# Binding the loops of a bacterial phosphatase

How does a small helical protein grip a surface made mostly of loops, where opposite charges sit among nonpolar side chains and exposed backbone? Each charged or polar group it covers gives up water and needs a partner in return, while the nonpolar groups need a close fit. This site lies on the catalytic domain of a dual specificity phosphatase from Paracoccaceae, and the binder is a 63-residue minibinder.

Target sequence: MSVFEIFELPIVTGRIALCPSPGSSGDYPADLRDLLHWAPALVISLTVQAELQACGAAHLGDDLVRRGIDWLHLPVPDFEVPAHMDWPRLHARMTAQFDQGHGVLIHCRGGCGRSGMLVLRAMIAAGEAPDAALARLRGVRPCAVETKAQLAWAQQG

Starting binder: MPEFLRRMGGSPAWKAQDFYDKYGDLEKALEEFEKLFERQKEKLLPETVRAKEAVIREARKRL

Folding the sequences together gives this model.
Amino acid sequence: MSVFEIFELPIVTGRIALCPSPGSSGDYPADLRDLLHWAPALVISLTVQAELQACGAAHLGDDLVRRGIDWLHLPVPDFEVPAHMDWPRLHARMTAQFDQGHGVLIHCRGGCGRSGMLVLRAMIAAGEAPDAALARLRGVRPCAVETKAQLAWAQQG
Amino acid sequence: MPEFLRRMGGSPAWKAQDFYDKYGDLEKALEEFEKLFERQKEKLLPETVRAKEAVIREARKRL
Repeated sequence: MSVFEIFELPIVTGRIALCPSPGSSGDYPADLRDLLHWAPALVISLTVQAELQACGAAHLGDDLVRRGIDWLHLPVPDFEVPAHMDWPRLHARMTAQFDQGHGVLIHCRGGCGRSGMLVLRAMIAAGEAPDAALARLRGVRPCAVETKAQLAWAQQG
Repeated sequence: MPEFLRRMGGSPAWKAQDFYDKYGDLEKALEEFEKLFERQKEKLLPETVRAKEAVIREARKRL
């Protein structure tokens, strides 16, 4: 049975985290409860819809919105980078949460490549040097950022 | 679930665990994981390649 664990780092005056898909433990309600306990203001799902469905998480967005949590579904195929992401807008939304002391939680299927890529970009955009940011992120989640393209995308800051 | 996959969870072993959960058979799970790894290998960072090779090596010891 897989483990659902949330990997958190401080960023600016807020919190950012990455994790596997809710449902990864085999018990979606329990994973959702752990996610809600972490108390994100914004959740960003990078899984494609089929991956959410496979984890029993087809209703994740509805469950979050019903509880007053903002949800952005920005699907990225595994091992890839976003094709058409409005990064300035997304960065502004995350920064607004950090400035309020809030948490932003980002997940993909495994909580490694795609999630690590987005977290790393947020850290670099916040002013961290790229090599230091990657080391800090991997100190918390060793598998973060899996492909050469994901690293290059994140380094754009 | 094979104990070695659980001990490696939080590392690139997550894909191997997904295949095992799907197939319930270590040999089949390893075959599918190896196919995925070979398909994606050129895209991966060197440290990711090494981590996934470690998963494959460890799984073969249990076959």

All structures and changes in binding described here are computed predictions, with nothing measured at the bench.

In the starting binder, helix 2 lays Trp14 against target Val3, pairs Lys15 with target Asp78, and pairs Asp18 with target Arg109. Binder Lys15, Leu36, Gln40 and Leu44 gather around target Phe79. From the end of helix 3 through a loop into helix 4, the binder follows the target segment from Val145 to Lys148, and binder Glu47 forms a salt bridge with target Arg138. Each candidate is made from the running best and compared with it.

## The helices and the loop beside target Glu146

Incorporating A16L+K52H is predicted to boost affinity. Binder position 16, in helix 2, has no stable target contact as either alanine or leucine. In helix 4, Lys52 only grazes target Glu146, and His52 has no lasting partner. Meanwhile, binder Lys15 gains a salt bridge to Glu146. Removing a competing positive charge may help, though neither mutation is tested alone. Both are carried forward.

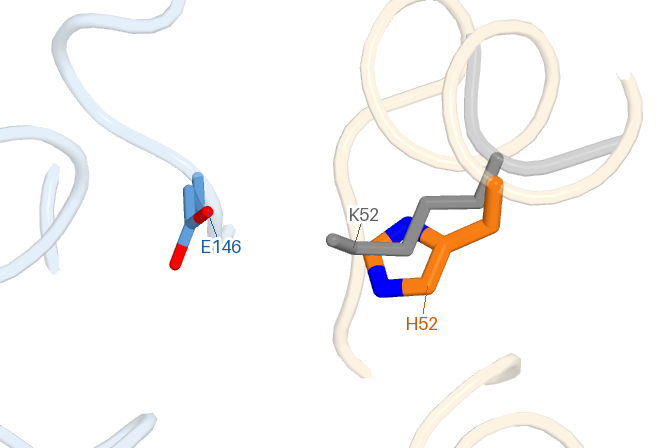
K52H is shown near target Glu146, with the old side chain gray, the new one orange and the target blue. Here and below, any dashes link polar atoms that lie close in one sampled model; a bond that most other predictions lack is treated as absent in the text.

R6V+L44R+E47I, when placed in the running best, shifts predicted binding very unfavorably. Beforehand, binder Arg6 in helix 1 brushes the target's N-terminus, loop residue Leu44 rests on target Phe79, and Glu47 pairs with target Arg138. The candidate cannot be placed reliably on the target, so its contacts are unknown. Putting a charge in a nonpolar cluster and removing an acidic partner are both plausible costs.

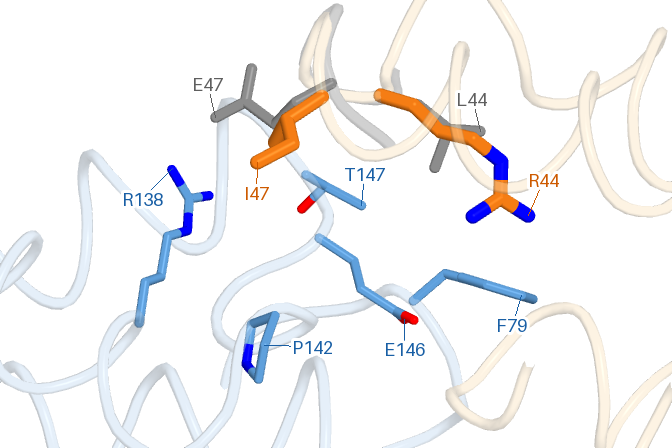
L44R and E47I are shown with target Phe79, Arg138 and Glu146.

The R6F+W14E+D18E variant is predicted to bind about as well as the running best, and is not kept. Binder Phe6 settles against target Met1 and Val3. Trp14, which in the running best lies on target Arg109 and Gly110, gives way to a glutamate that pairs with target Arg141. Glu18 preserves the salt bridge to Arg109. The new interactions may offset the lost tryptophan packing.

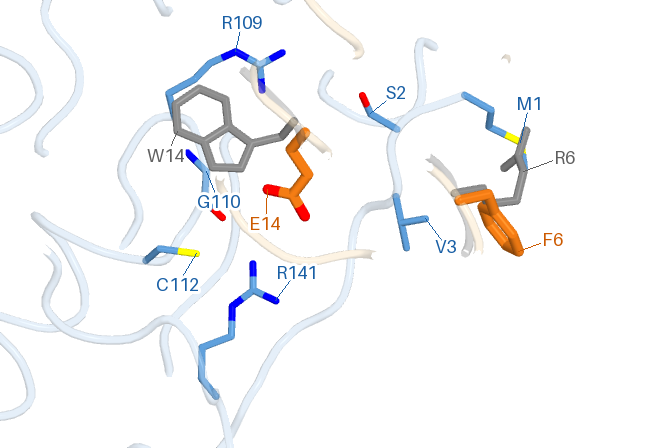
W14E and R6F are shown with target Met1, Val3, Arg109, Gly110 and Arg141.

Given D18N+L44F, binding is expected to diminish. Neutral Asn18 loses the salt bridge to target Arg109. Phe44 retains target Phe79 and reaches Thr147, but binder Leu36 leaves Phe79, perhaps crowded out by the ring. Binder Lys15 also loses target Glu146, and Trp14 loses target Gly110. Either mutation could be responsible for the decline.

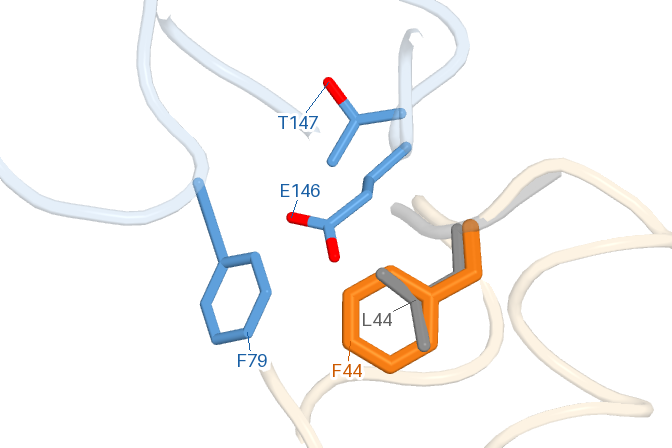
L44F is shown with target Phe79, Glu146 and Thr147.

## The loop between helices 3 and 4

Incorporating K43T+L44V+L45H is predicted to reduce affinity sharply. In the running best, binder Lys43 and Leu45 make main-chain hydrogen bonds with target Lys148 and Glu146, respectively. The Leu45 side chain lies along target Val145 to Lys148, and Leu44 meets target Phe79. No trustworthy bound arrangement emerges for the candidate. Adjacent beta-branched residues might distort the loop, and histidine might be a poor substitute for leucine's nonpolar surface.

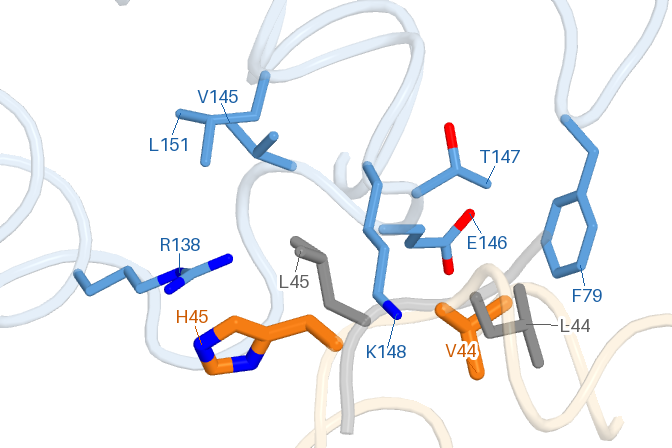
L45H and L44V are shown with target Phe79 and Val145 through Lys148.

Placed in the running best, L45F+T48H makes computed binding far weaker. Phe45 keeps the main-chain bond to target Glu146 but trades target Val145 for Leu151. In helix 4, Thr48 hydrogen-bonds to the backbone of Glu146, whereas His48 bonds to that of target Cys143. Binder Glu42 loses its backbone hydrogen bond with target Lys148, and Glu47 no longer lies against target Arg138. The larger rings seem to gain contacts by displacing their neighbors.

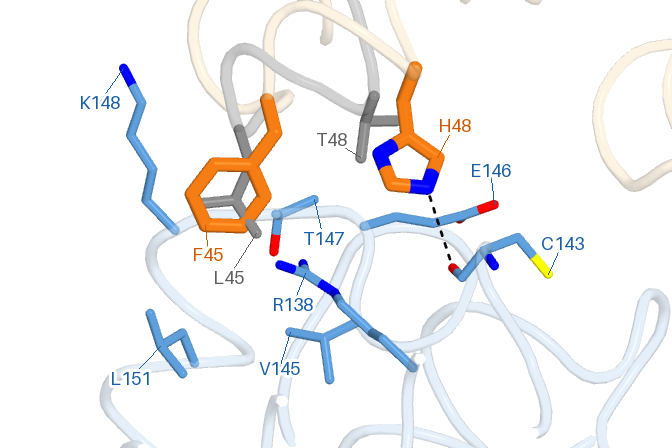
L45F and T48H are shown with target Cys143, Val145, Glu146 and Leu151.

The K43D+E47D+T48N variant is modelled as a weaker binder than the running best. Asp43 keeps the main-chain bond to target Lys148. Asp47 still pairs with target Arg138 but, being a methylene shorter than glutamate, no longer packs along it. Asn48 hydrogen-bonds to Arg138 instead of the target's Glu146 backbone. Preserving charge at position 47 may not be enough, although the three effects cannot be separated here.

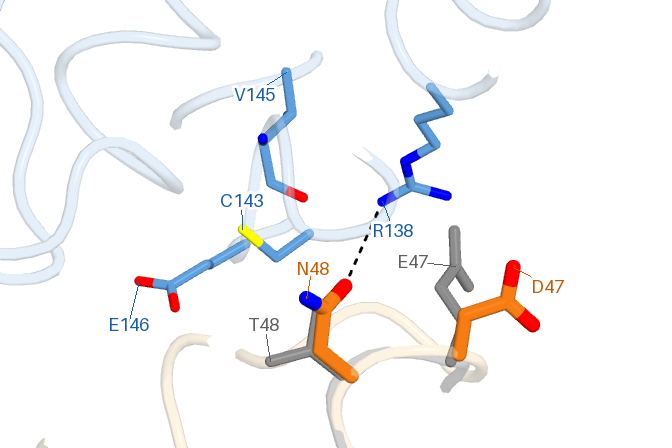
T48N and E47D are shown with target Arg138 and Glu146.

Given L36M+L45A, the expected binding is diminished. In helix 3, Met36 touches target Phe79 as leucine does. Ala45 retains the main-chain bond to target Glu146 but gives up the packing from Val145 to Lys148. That loss is the likelier cause, suggesting that the backbone bond needs a substantial side chain beside it.

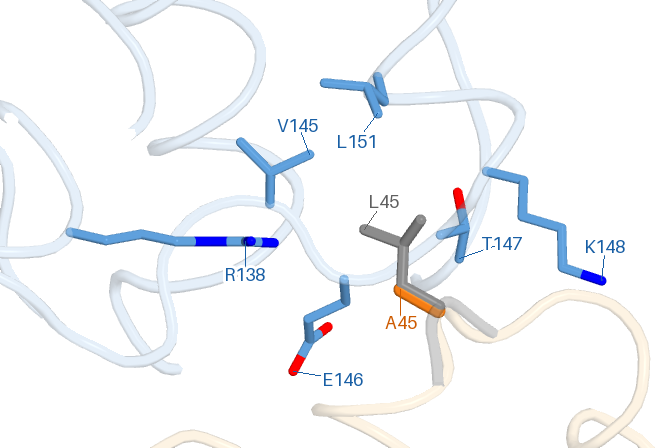
L45A is shown with target Val145, Glu146, Thr147 and Lys148.

## The target's Arg109 loop and Glu146 segment

Incorporating P2L+W14M is predicted to raise affinity. Binder position 2, near the N-terminus, makes no persistent target contact before or after. Met14 keeps tryptophan's contacts with target Arg109 and Gly110 and adds target Pro20. A flexible thioether chain may fit between these loops better than a rigid indole, though an indirect contribution from Leu2 remains possible. Both mutations join the running best.

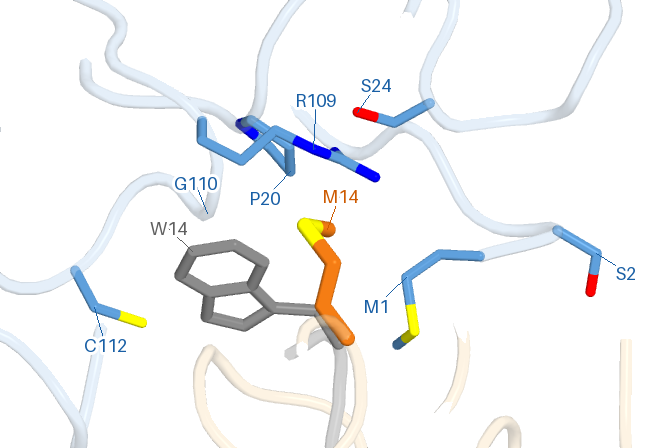
W14M is shown with target Pro20, Arg109 and Gly110.

D18Y+T48R, when placed in this new running best, shifts modelled binding strongly for the worse. Tyr18 cannot form the salt bridge to target Arg109. Arg48 touches target Cys143 and Glu146 but lacks threonine's hydrogen bond to the backbone. The disturbance extends along helix 2, where binder Met14 leaves target Pro20 and Arg109, and Lys15 loses target Asp78. Asp18 may therefore help to seat the whole helix, or the bulky Arg48 may shift the binder.

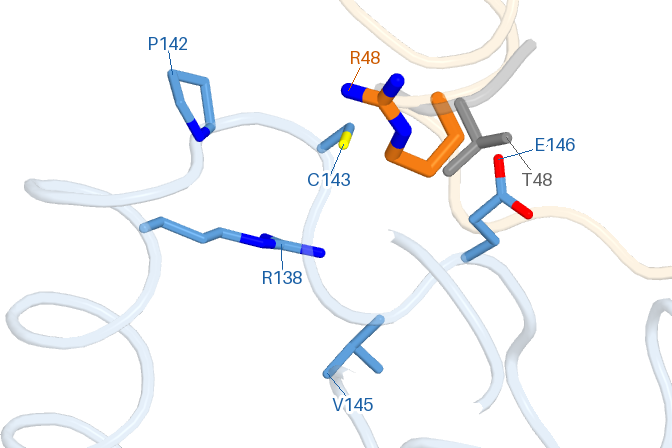
T48R is shown with target Arg138, Cys143 and Glu146.

The L5F+R6Y+L45F variant is predicted to be a far weaker binder than the running best. In helix 1, position 5 remains without a stable partner, while Tyr6 keeps target Val3 and adds Ser25. Phe45 retains leucine's contacts and reaches target Leu151. Yet binder Glu42 again loses its bond with target Lys148, and Glu47 its packing against target Arg138. Both Phe45 candidates share these losses, which suggests that the ring is too bulky here.

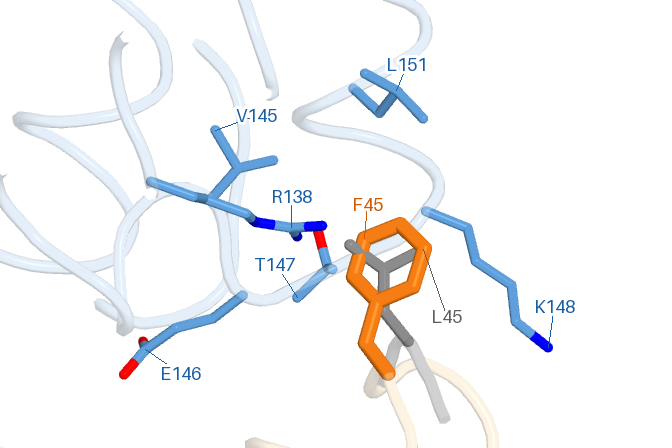
L45F is shown with target Arg138, Val145 through Lys148, and Leu151.

Given R6K+Q40N+T48N, binding is expected to be essentially unaltered, and the running best stands. Lys6 lets go of target Val3, while the shorter Asn40 in helix 3 still reaches target Phe79. Asn48 rests against target Glu146 without threonine's hydrogen bond, and binder Lys43 gains contact with target Thr147. That hydrogen bond thus appears dispensable here, so size may better explain the results with histidine and arginine at position 48.

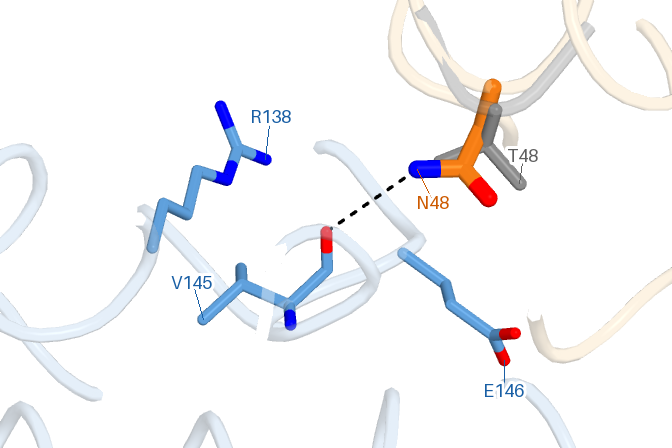
T48N is shown with target Arg138, Val145 and Glu146.

## The end of helix 3

Incorporating E42D+L44M is predicted to have no appreciable effect on affinity, and the candidate is set aside. Asp42 preserves the backbone hydrogen bond with target Lys148, and Met44 takes over leucine's contact with target Phe79. Methionine is nonpolar, flexible and close to leucine in volume, which may distinguish it from the arginine, valine and phenylalanine tried here.

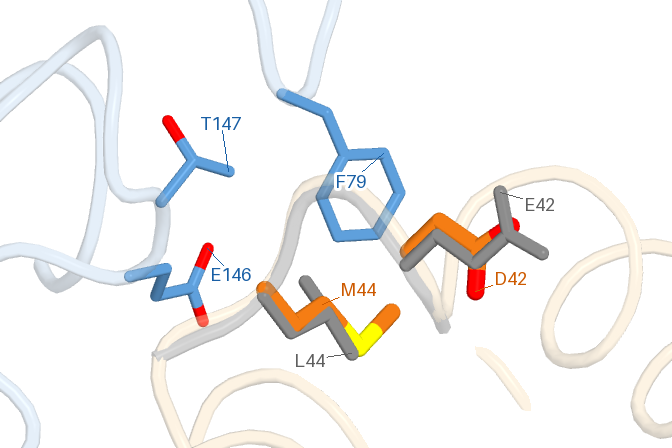
L44M and E42D are shown with target Phe79, Glu146 and Thr147.

E42I+L45M, when placed in the running best, leaves predicted binding about where it is, and is not adopted. Ile42 maintains the backbone bond with target Lys148, so that interaction needs no negative charge. Met45 reproduces leucine's packing along target Val145 to Lys148 and its main-chain bond to Glu146. A medium-sized nonpolar chain again seems sufficient.

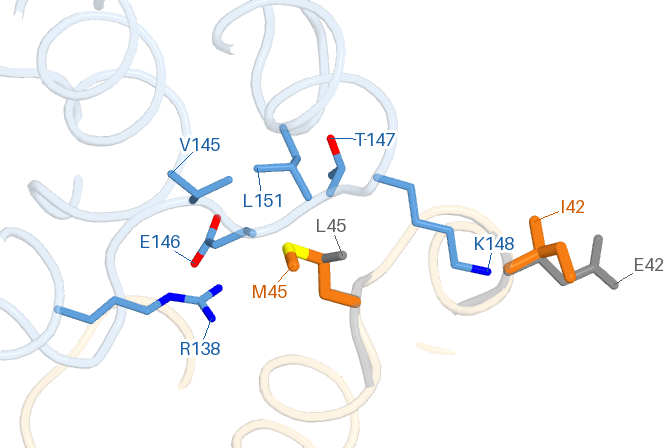
L45M and E42I are shown with target Val145 through Lys148.

The L5S+K43R variant is computed to bind much like the running best, which stays in place. Neither leucine nor serine at binder position 5 engages the target consistently. Arg43 makes the same main-chain bond to target Lys148 as lysine, as expected of an interaction that uses no side-chain atoms.

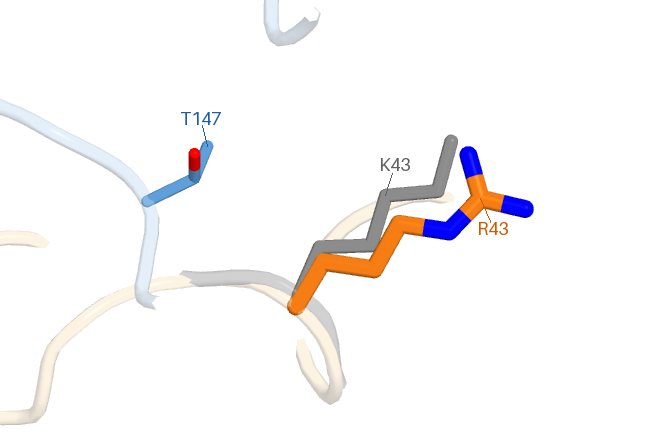
K43R is shown beside target Thr147.

## Helix 2 and the surroundings of target Phe79

Given M14H+L36F, the expected binding is greatly diminished. Where Met14 fits against target Pro20, Arg109 and Gly110, His14 only skims target Val3, Arg109 and Gly110. Phe36 retains contact with target Phe79. Polarity alone is an unlikely explanation, since the Glu14 candidate is tolerated. Glutamate, however, finds a salt bridge, whereas histidine loses packing with little in return. The extra bulk of Phe36 may also contribute.

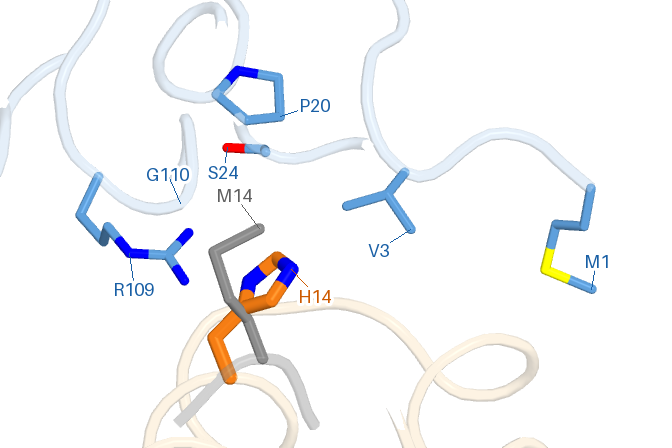
M14H is shown with target Val3, Pro20, Arg109 and Gly110.

Incorporating K15R+Q40N+E42D is predicted to boost affinity. In the running best at this stage, Lys15 pairs with target Asp78 and lies on Phe79, but no longer bridges to Glu146. Arg15 engages both acids while keeping Phe79, and binder Ser11 gives up its hydrogen bond to Glu146. Asn40 and Asp42 preserve their contacts with target Phe79 and Lys148, and each appears in an earlier neutral candidate. Arginine's long reach and broad guanidinium group are therefore the likeliest source of the gain. All three mutations are carried forward.

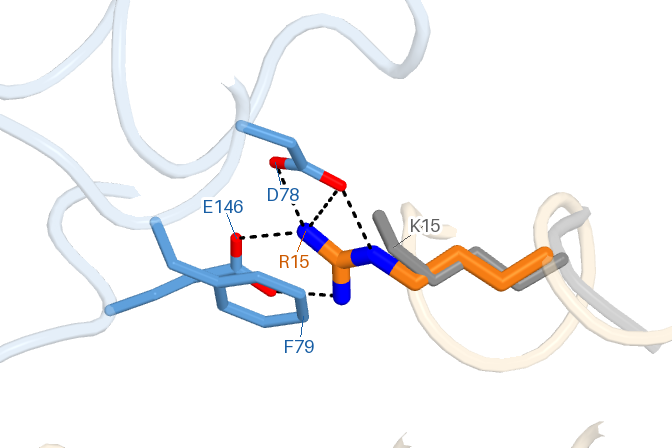
K15R is shown with target Asp78, Phe79 and Glu146.

R15K+E47D, when placed in the running best, shifts predicted binding unfavorably. Lys15 holds target Asp78 and Phe79 but loses Glu146, which again bonds to binder Ser11. Asp47 scarcely reaches target Arg138. Both mutations conserve charge while shortening the side chain, so reach appears to matter at one or both positions.

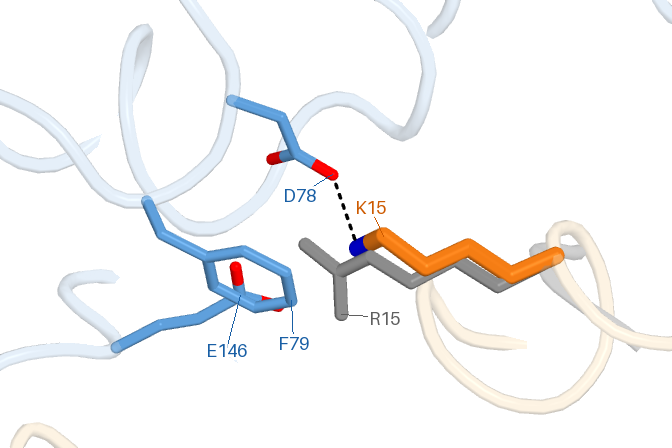
R15K is shown with target Asp78, Phe79 and Glu146.

The R6Y+R15A variant is predicted to be a weaker binder than the running best. Tyr6 touches target Val3 just as arginine does, but Ala15 loses hold of target Asp78, Phe79 and Glu146. Binder Ser11 regains its bond to Glu146, and binder Met1 and Met14 pick up target Ser2. These additions apparently cannot replace Arg15.

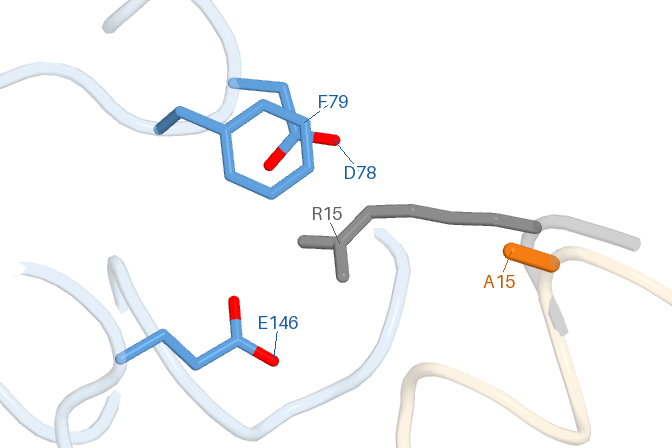
R15A is shown with target Asp78, Phe79 and Glu146.

## The interface as a whole

The best design overall carries P2L+W14M+K15R+A16L+Q40N+E42D+K52H. It is predicted to bind far better than the starting binder, and its interface is modelled with confidence.

Final binder: MLEFLRRMGGSPAMRLQDFYDKYGDLEKALEEFEKLFERNKDKLLPETVRAHEAVIREARKRL

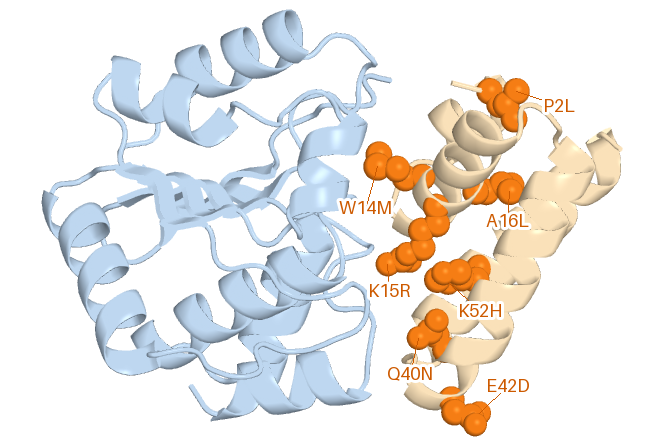
The final complex is shown with the target pale blue, the binder pale orange, and side chains that differ from the start as orange spheres.

The predictions favor a binder whose charges both complement the target's and reach them. That means arginine at position 15 to span target Asp78 and Glu146, an acid at 18 for target Arg109, and glutamate in preference to aspartate at 47 for target Arg138. They also favor medium-sized nonpolar side chains: methionine at 14 against target Pro20 and Arg109, leucine at 36 and leucine or methionine at 44 around target Phe79, and leucine or methionine at 45 along target Val145 to Lys148. Position 40 accepts either amide, and position 48 suits a compact polar residue such as threonine. Positions 42 and 43 make backbone hydrogen bonds and allow some variety.

Because the mutations come in groups, the warnings about single positions are inferences. The predictions argue against removing the charge at binder positions 15, 18 or 47, giving up the packing at 14 without a replacement interaction, shrinking 44 or 45, and placing rings or other bulky groups at 44, 45 or 48, where a new contact can come at the expense of its neighbors.